Fitting a minibinder to the small subunit of exodeoxyribonuclease 7

A lone tryptophan sits among the helices of the exodeoxyribonuclease 7 small subunit from Bifidobacteriaceae, with hydrophobic neighbors on one side and acidic ones on the other. An 82-residue helical minibinder lies across it.

The target sequence: MSTNTTDNGETVTMKGMTEEDKARVDAMSYEDARDQLAKIVKQLEHGGMSLEDSLRYWQIGEALADRAQALLSEVRSQLDAARDKQQAGAEHAGTQR

The starting binder: DEEEEQEAALAFWLEIKKFYKALQRAIRKSGISPEERRKLARFIRRRFIRRKRRIYAELNGDEGEAEEEIEEAEEEEEEEEE

Backbone model:
């Protein structure tokens, strides 16, 4: 439940995601995170949610978006590193950006 | 490969646009005080612009231009009535 919070100082659990939720998101593939984000979007577009539910979906959606974007950035970094090794001082002038 | 990366980044961007638009609508319909609604809307817009910058850099490979867009968006937020 809470981690290191005092017994009487319990924080609202929906202030953010639980540690298990964060761990689950951190284990997702890009496709999984994107698919889950799409489900969040459909729920928000459907409407009929309370503010509390919308804020909960917002937090979950931000975590999913962060995960998906981090994975895209990792792939881009790997592609850039491979390209830099191949282009080390040779033909960068002829490459378009 | 790079084409697959760009297609993935574009699809992600389209979903991101829907996400923040839906959030803004949900906040607008929530019935909270105008002051809290403005605070949430501003925070959501700031998150959207920062994520747009990162996605745009992924698509174009130019981080400098994305950084300028974030600074412009922060200026626009300061010009909004509070």
């Amino acid at each position: 439940m809470s981690t290191n919070t005092t017994d009487n100082g319990e924080t609202v659990t929906m202030k953010g995601m639980t540690e298990e939720d964060k761990a689950r998101v951190d284990a997702m593939s890009y496709e999984d995170a994107r698919d889950q984000l799409a489900k969040i979007v459909k729920q928000l577009e459907h409407g009929g949610m309370s503010l509390e539910d919308s804020l909960r979906y917002w937090q979950i959606g931000e975590a999913l978006a962060d995960r998906a974007q981090a994975l895209l950035s990792e792939v881009r970094s790997q592609l850039d590193a491979a390209r830099d090794k191949q282009q080390a001082g040779a033909e960068h002038a002829g490459t378009q950006r | 490969d790079e084409e697959e990366e760009q297609e993935a980044a574009l699809a992600f961007w389209l979903e991101i646009k829907k996400f923040y638009k839906a959030l803004q609508r949900a906040i607008r319909k929530s019935g909270i005080s105008p002051e809290e609604r403005r605070k949430l809307a501003r925070f959501i817009r700031r998150r959207f612009i920062r994520r747009k910058r990162r996605i745009y850099a992924e698509l174009n490979g130019d981080e400098g231009e994305a950084e300028e867009e974030i600074e412009e968006a922060e200026e626009e937020e300061e010009e909004e009535e509070e």

Every structure and binding effect here comes from a model that predicts and scores interfaces, and none is measured.

At the start, binder Phe19, Leu23, Leu40, Phe43 and Ile44 surround that tryptophan, Trp58. The binder's first helix rests Phe12 against target Ala65, Ala68, Gln69 and Leu72, while its second helix pairs Arg47 and Arg51 with target Glu62 and Asp66. Each candidate applies several swaps to the running best, initially this starting design.

Candidate 1, F12L + E15R + R51H, scores about level with the start. Binder Leu12 keeps most of the phenylalanine's neighbors, trading target Ala65 for Tyr30. His51 replaces the arginine's salt bridges with a hydrogen bond to target Glu62, and Arg15 sits near the like-charged target Arg34. New packing by binder Ile16 and Ile27 may offset these apparent costs.

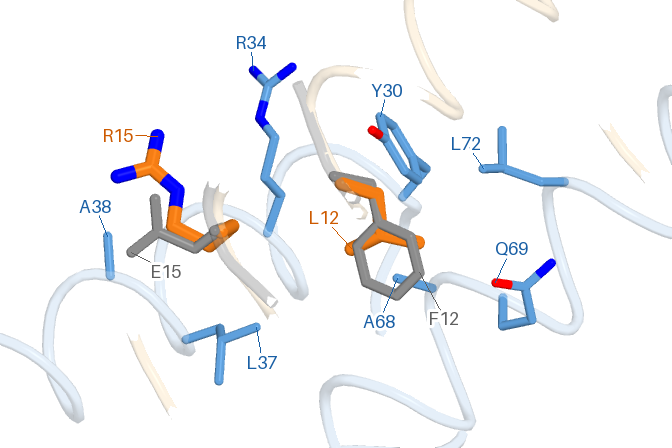
F12L and E15R near target Tyr30, Arg34 and Leu72, with old side chains gray, new ones orange and target residues blue. These views use one predicted model apiece and draw its polar contacts as dashes; the discussion ignores those that don't recur across predictions.

Candidate 2, F12L + R47L + R51K, is predicted to bind more weakly. Binder Lys51 preserves the salt bridges to target Glu62 and Asp66, but Leu47 can only lean against Trp58 and Glu62. Since F12L was just tolerated, the lost charge at 47 is a plausible cause.

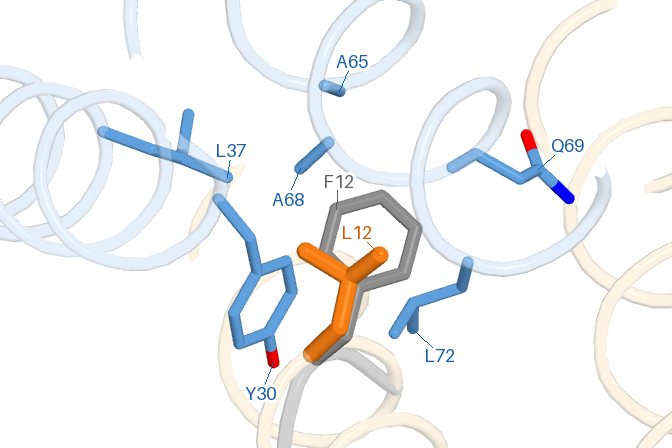
F12L among target Tyr30, Ala68, Gln69 and Leu72.

Candidate 3, E15Y + R47H + E58Y, scores far below the running best. Binder Tyr58 adds hydrogen bonding beside target Leu72 and Arg76, while Tyr15 loses hold of target Leu37. His47 touches Trp58 but no longer pairs with the target's acids, again suggesting that the arginine matters.

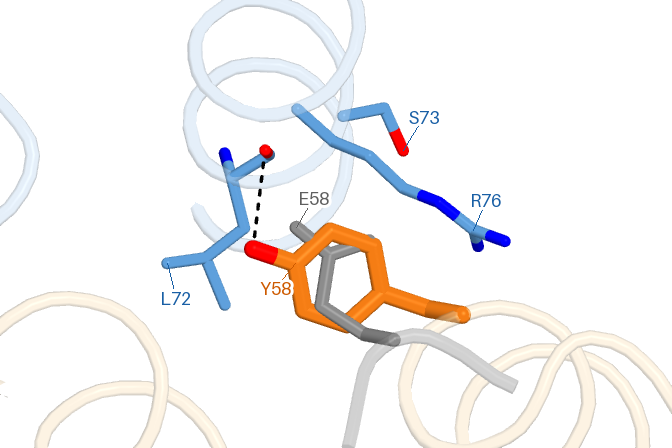
E58Y beside target Leu72, Ser73 and Arg76.

Candidate 4, A8W + F12Y + K18W + A22V, is computed to be strongly unfavorable. The model cannot place this binder reliably, so the new contacts are unknown. Every swap enlarges a first-helix side chain, including alanines that lay against target Tyr30 and Leu44, which makes crowding a reasonable guess.

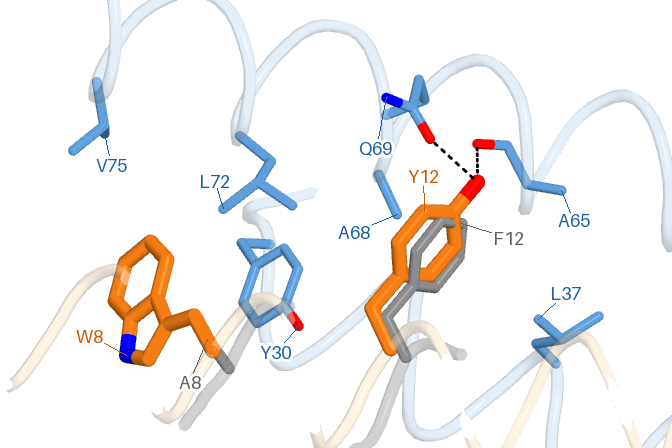
F12Y and A8W with target Tyr30, Leu37 and Leu72.

In candidate 5, D1V + E2Q + K18R + E63W is expected to hurt. Binder Val1 settles against target Leu79 and Arg18 gains a salt bridge to Glu45, but position 2 trades its salt bridge with target Arg83 for a hydrogen bond. Trp63 finds no lasting partner. These mixed changes do not clearly explain the decline.

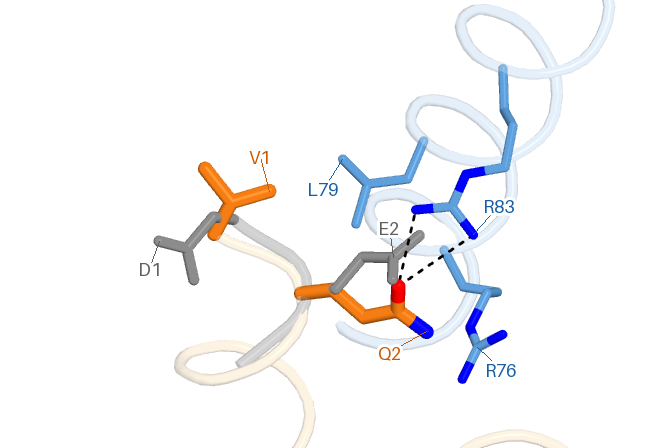
E2Q and D1V near target Arg76, Leu79 and Arg83.

Candidate 6, F12N + E15A + F19L, leaves the score essentially unchanged, and the starting design stays. Binder Asn12 gives up much of the ring's packing but hydrogen-bonds to the backbone of target Ala65. Ala15 still touches target Leu37, and Leu19 retains Leu37, Ile40, Val41 and Gly61. Neither aromatic ring appears indispensable.

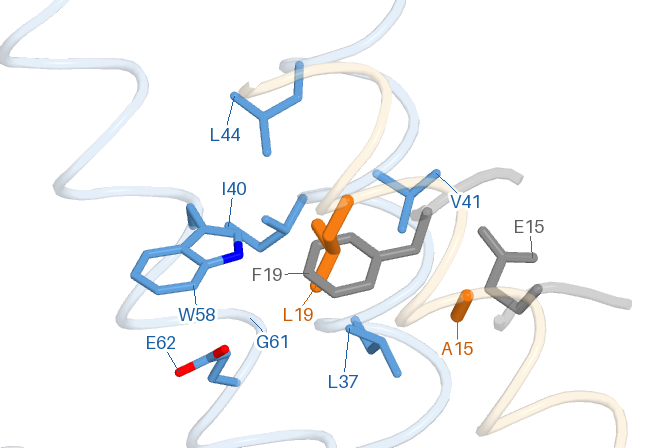
F19L and E15A with target Leu37, Val41 and Trp58.

Candidate 7, E5D + Y20K + I55V, is far inferior by the score. One carbon shorter than glutamate, binder Asp5 scarcely reaches target Val75 and Leu79. Lys20 loses the tyrosine's packing and hydrogen bond with target Glu62, and forms no salt bridge despite its complementary charge. Position 55 only grazes the target either way, so the other swaps are likelier causes.

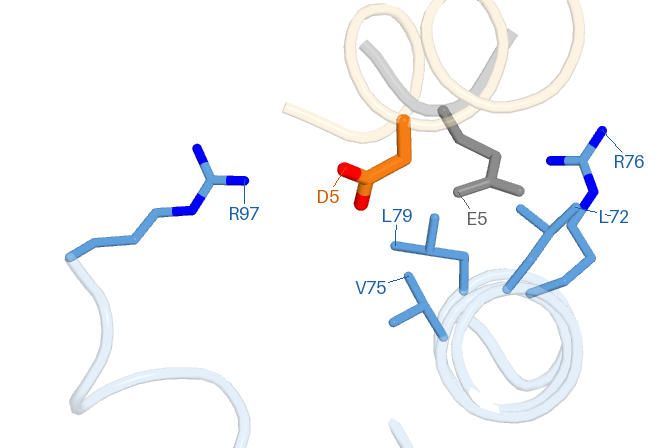
E5D near target Val75, Arg76 and Leu79.

Candidate 8, A8K + F19R + R47K + R54I, is predicted to bind much more weakly. Binder Arg19 forms a salt bridge with target Glu62 but abandons the hydrophobic Leu37, Ile40 and Leu44. Meanwhile, Lys47 loses the arginine's salt bridges and binder Tyr20 loses its hydrogen bond. Positive charge alone seems insufficient at 47, where arginine's reach and shape may also count.

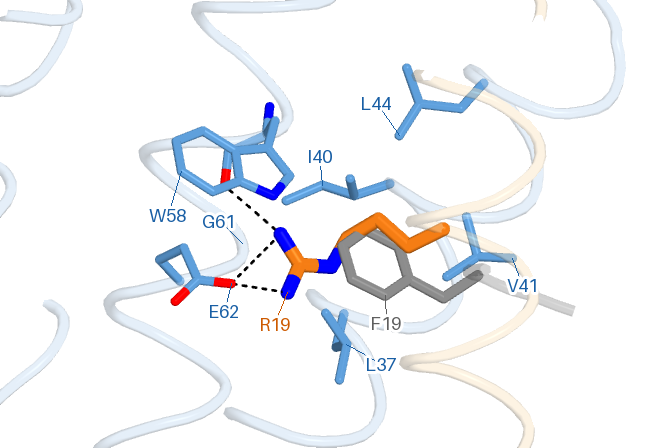
F19R among target Leu37, Val41, Trp58 and Glu62.

With F12W + R51L + G61D, candidate 9 scores far below the running best. No dependable arrangement of the complex emerges. Tryptophan may be too bulky for the spot binder Phe12 occupied, and leucine cannot reproduce Arg51's salt bridges, but both explanations are conjecture.

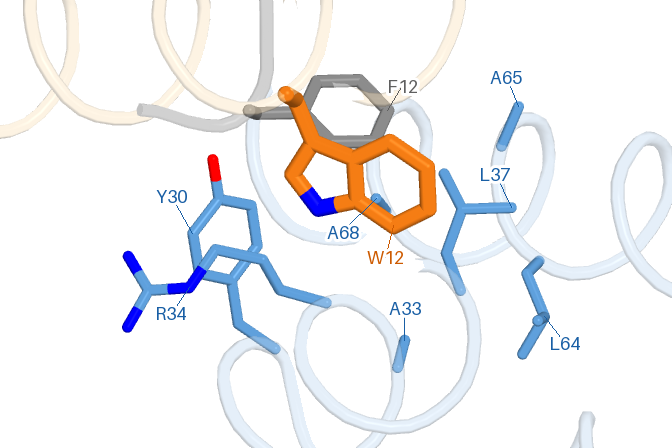
F12W with target Tyr30, Leu37, Ala65 and Ala68.

Candidate 10, A11D + K18R + R54V + E58L, scores above the starting design and becomes the running best. Where binder Lys18 only brushed the target, Arg18 lies against Val41 and forms a salt bridge with Glu45. Val54 keeps the contact with target Gln69, and Leu58 covers Leu72, Ser73 and Arg76 as the glutamate did, perhaps at a lower cost in shedding water. Asp11 has no stable partner here. K18R also appeared in the weaker candidate 5, so the credit stays with the group.

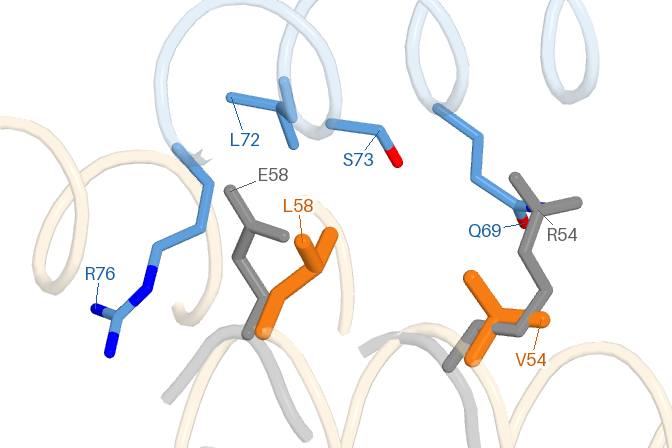
E58L and R54V against target Gln69, Leu72, Ser73 and Arg76.

Candidate 11 adds E5K + A8F + E15F + L23V to that design and is expected to hurt badly. In the running best, binder Glu5 forms a salt bridge with target Arg76, whereas Lys5 puts like charges together. Phe8 loses the alanine's backbone hydrogen bond to target Tyr30, and the shorter Val23 no longer reaches Leu44. Any of these could contribute.

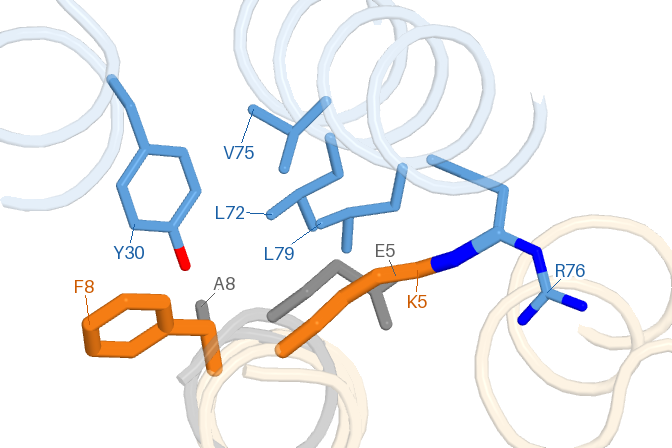
E5K and A8F near target Tyr30, Arg76 and Leu79.

Candidate 12, E15N + S30Y + L58D, is inferior by the score. In the binder's loop, Tyr30 spreads over target Met49, Ser50, Leu51 and Ser54 and adds hydrogen bonds. However, Asn15 makes only glancing contact, and Asp58 exchanges leucine's packing for a hydrogen bond to target Ser73. The packing lost along the helices seems to outweigh the loop's gains.

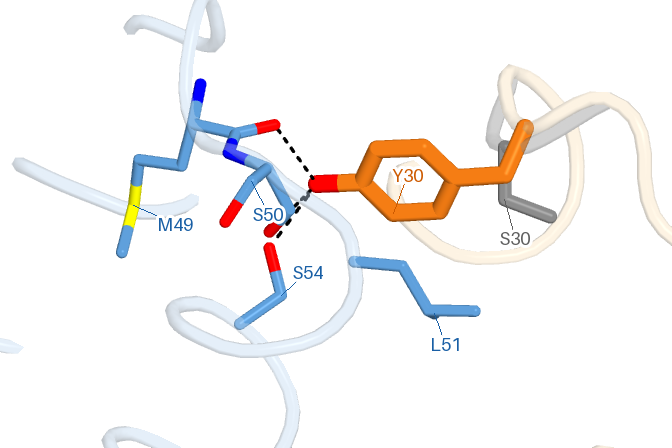
S30Y beside target Met49, Ser50, Leu51 and Ser54.

For candidate 13, E5F + E15L + F19V + S30M is computed to be unfavorable. Binder Val19 retains only target Val41 from the broad patch the phenylalanine covered, suggesting that valine is too short. Phe5 gains packing on target Leu72 but cannot pair with Arg76. Elsewhere, binder Glu2 and Tyr20 let go of target Arg83 and Glu62, respectively.

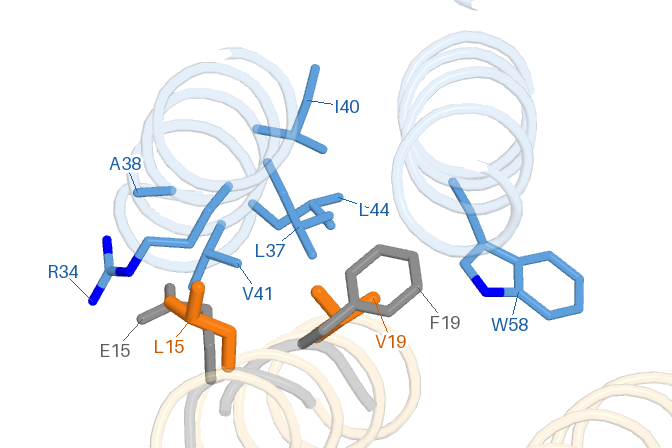
F19V and E15L with target Arg34, Leu37, Val41 and Trp58.

Candidate 14, E15F + L23M + I55S, scores below the running best. Binder Phe15 moves off target Leu37 and Val41 toward Arg34, and Met23 leaves Leu44 for Ser54 and Leu55 while keeping Trp58. Ser55 gains a hydrogen bond to target Gln69. With gains and losses intermingled, the contacts offer no clear cause.

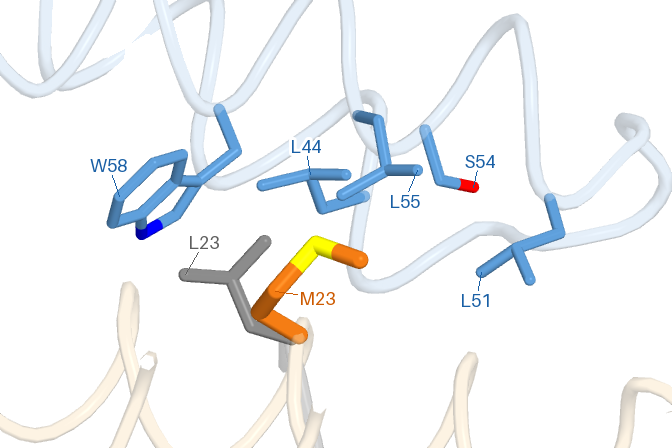
L23M among target Leu44, Ser54, Leu55 and Trp58.

Candidate 15, D1N + E5Q + R18G + R51V, is predicted to bind far more weakly. Binder Gln5 keeps its packing but loses the charge pairing with target Arg76. Gly18 has no side chain to offer target Glu45, and Val51 gives up Glu62 and Asp66. Stripping salt bridges from across the interface probably explains the drop, though their separate shares are unknown.

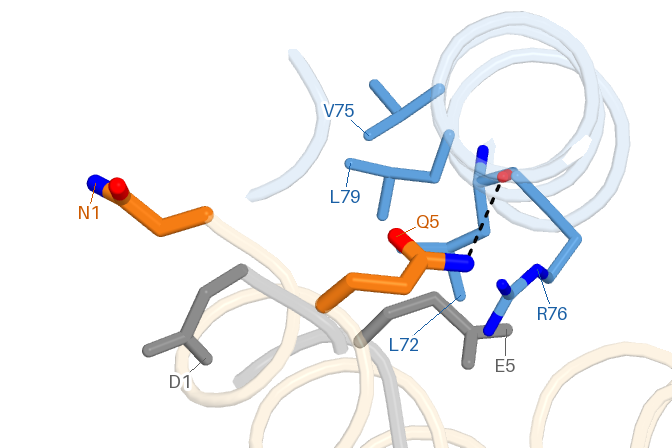
E5Q and D1N near target Leu72, Arg76 and Leu79.

Candidate 16, A9L + E15I + F19L, is predicted to bind more tightly and takes over as the running best. Binder Leu9 rests on target Leu72, which alanine hardly reached. Ile15 lies against target Arg34 and Leu37, replacing an acid on a largely hydrophobic surface. Leu19 covers less than phenylalanine but holds target Val41 and Trp58. F19L was also part of the neutral candidate 6, so the gain may depend on its new companions.

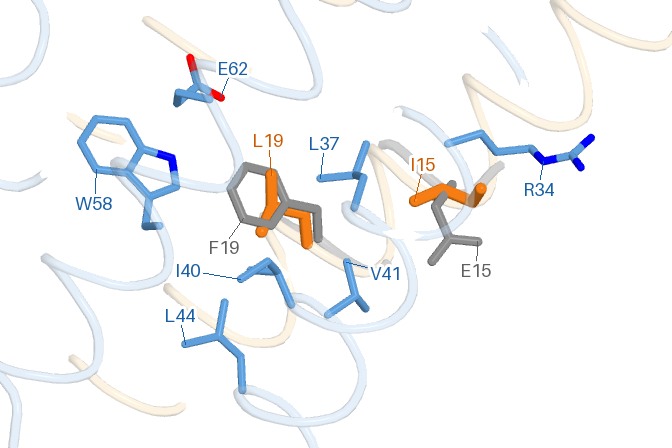
F19L and E15I with target Arg34, Leu37, Val41 and Trp58.

Candidate 17, A8K + Q24I + R45K, scores about the same as the running best and is not kept. Binder Lys8 preserves the backbone hydrogen bond and packing with target Tyr30 and adds Leu72, while binder Tyr20 loses its hydrogen bond to Glu62. Positions 24 and 45 make no sustained contact before or after, consistent with the flat result.

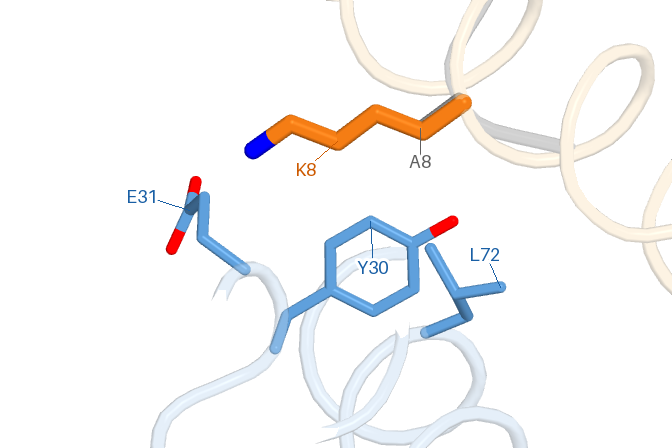
A8K beside target Tyr30, Glu31 and Leu72.

The overall best is candidate 16, which carries A9L + A11D + E15I + K18R + F19L + R54V + E58L. It scores far above the start and has a confidently predicted interface, in which binder Asp11 now pairs with target Arg34, and binder Glu2 with target Arg76.

The final binder: DEEEEQEALLDFWLIIKRLYKALQRAIRKSGISPEERRKLARFIRRRFIRRKRVIYALLNGDEGEAEEEIEEAEEEEEEEEE

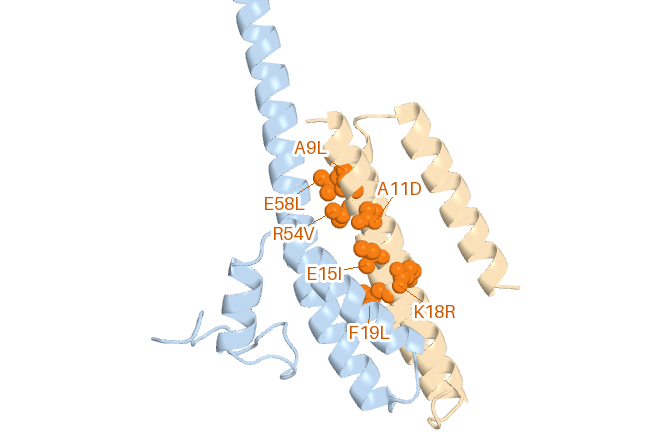
The final complex, with the target pale blue, the binder pale orange and side chains that differ from the start as orange spheres.

For this target, the predictions favor a hydrophobic strip of mostly medium-sized side chains bordered by matching charges. Binder Leu9, Phe12, Ile15, Leu19 and Leu23 form the strip, running from target Leu72 past Leu37 and Val41 to Trp58. Leu40, Ile44, Val54 and Leu58 add packing from the second helix. Along the border, the favored residues are arginine at 18 for target Glu45, arginines at 47 and 51 for the Glu62 and Asp66 patch, and tyrosine at 20 to hydrogen-bond with Glu62. Acids at binder positions 2, 5 and 11 suit the target's nearby arginines.

The predictions argue against replacing binder Glu5 or Arg47, since every candidate that does so scores lower. They also disfavor designs with a hydrophobic residue at 51, valine or arginine at 19, an aromatic ring at 8 or 15, or a ring larger than phenylalanine's at 12. Because the swaps always come in groups, each of these preferences is an inference from combinations.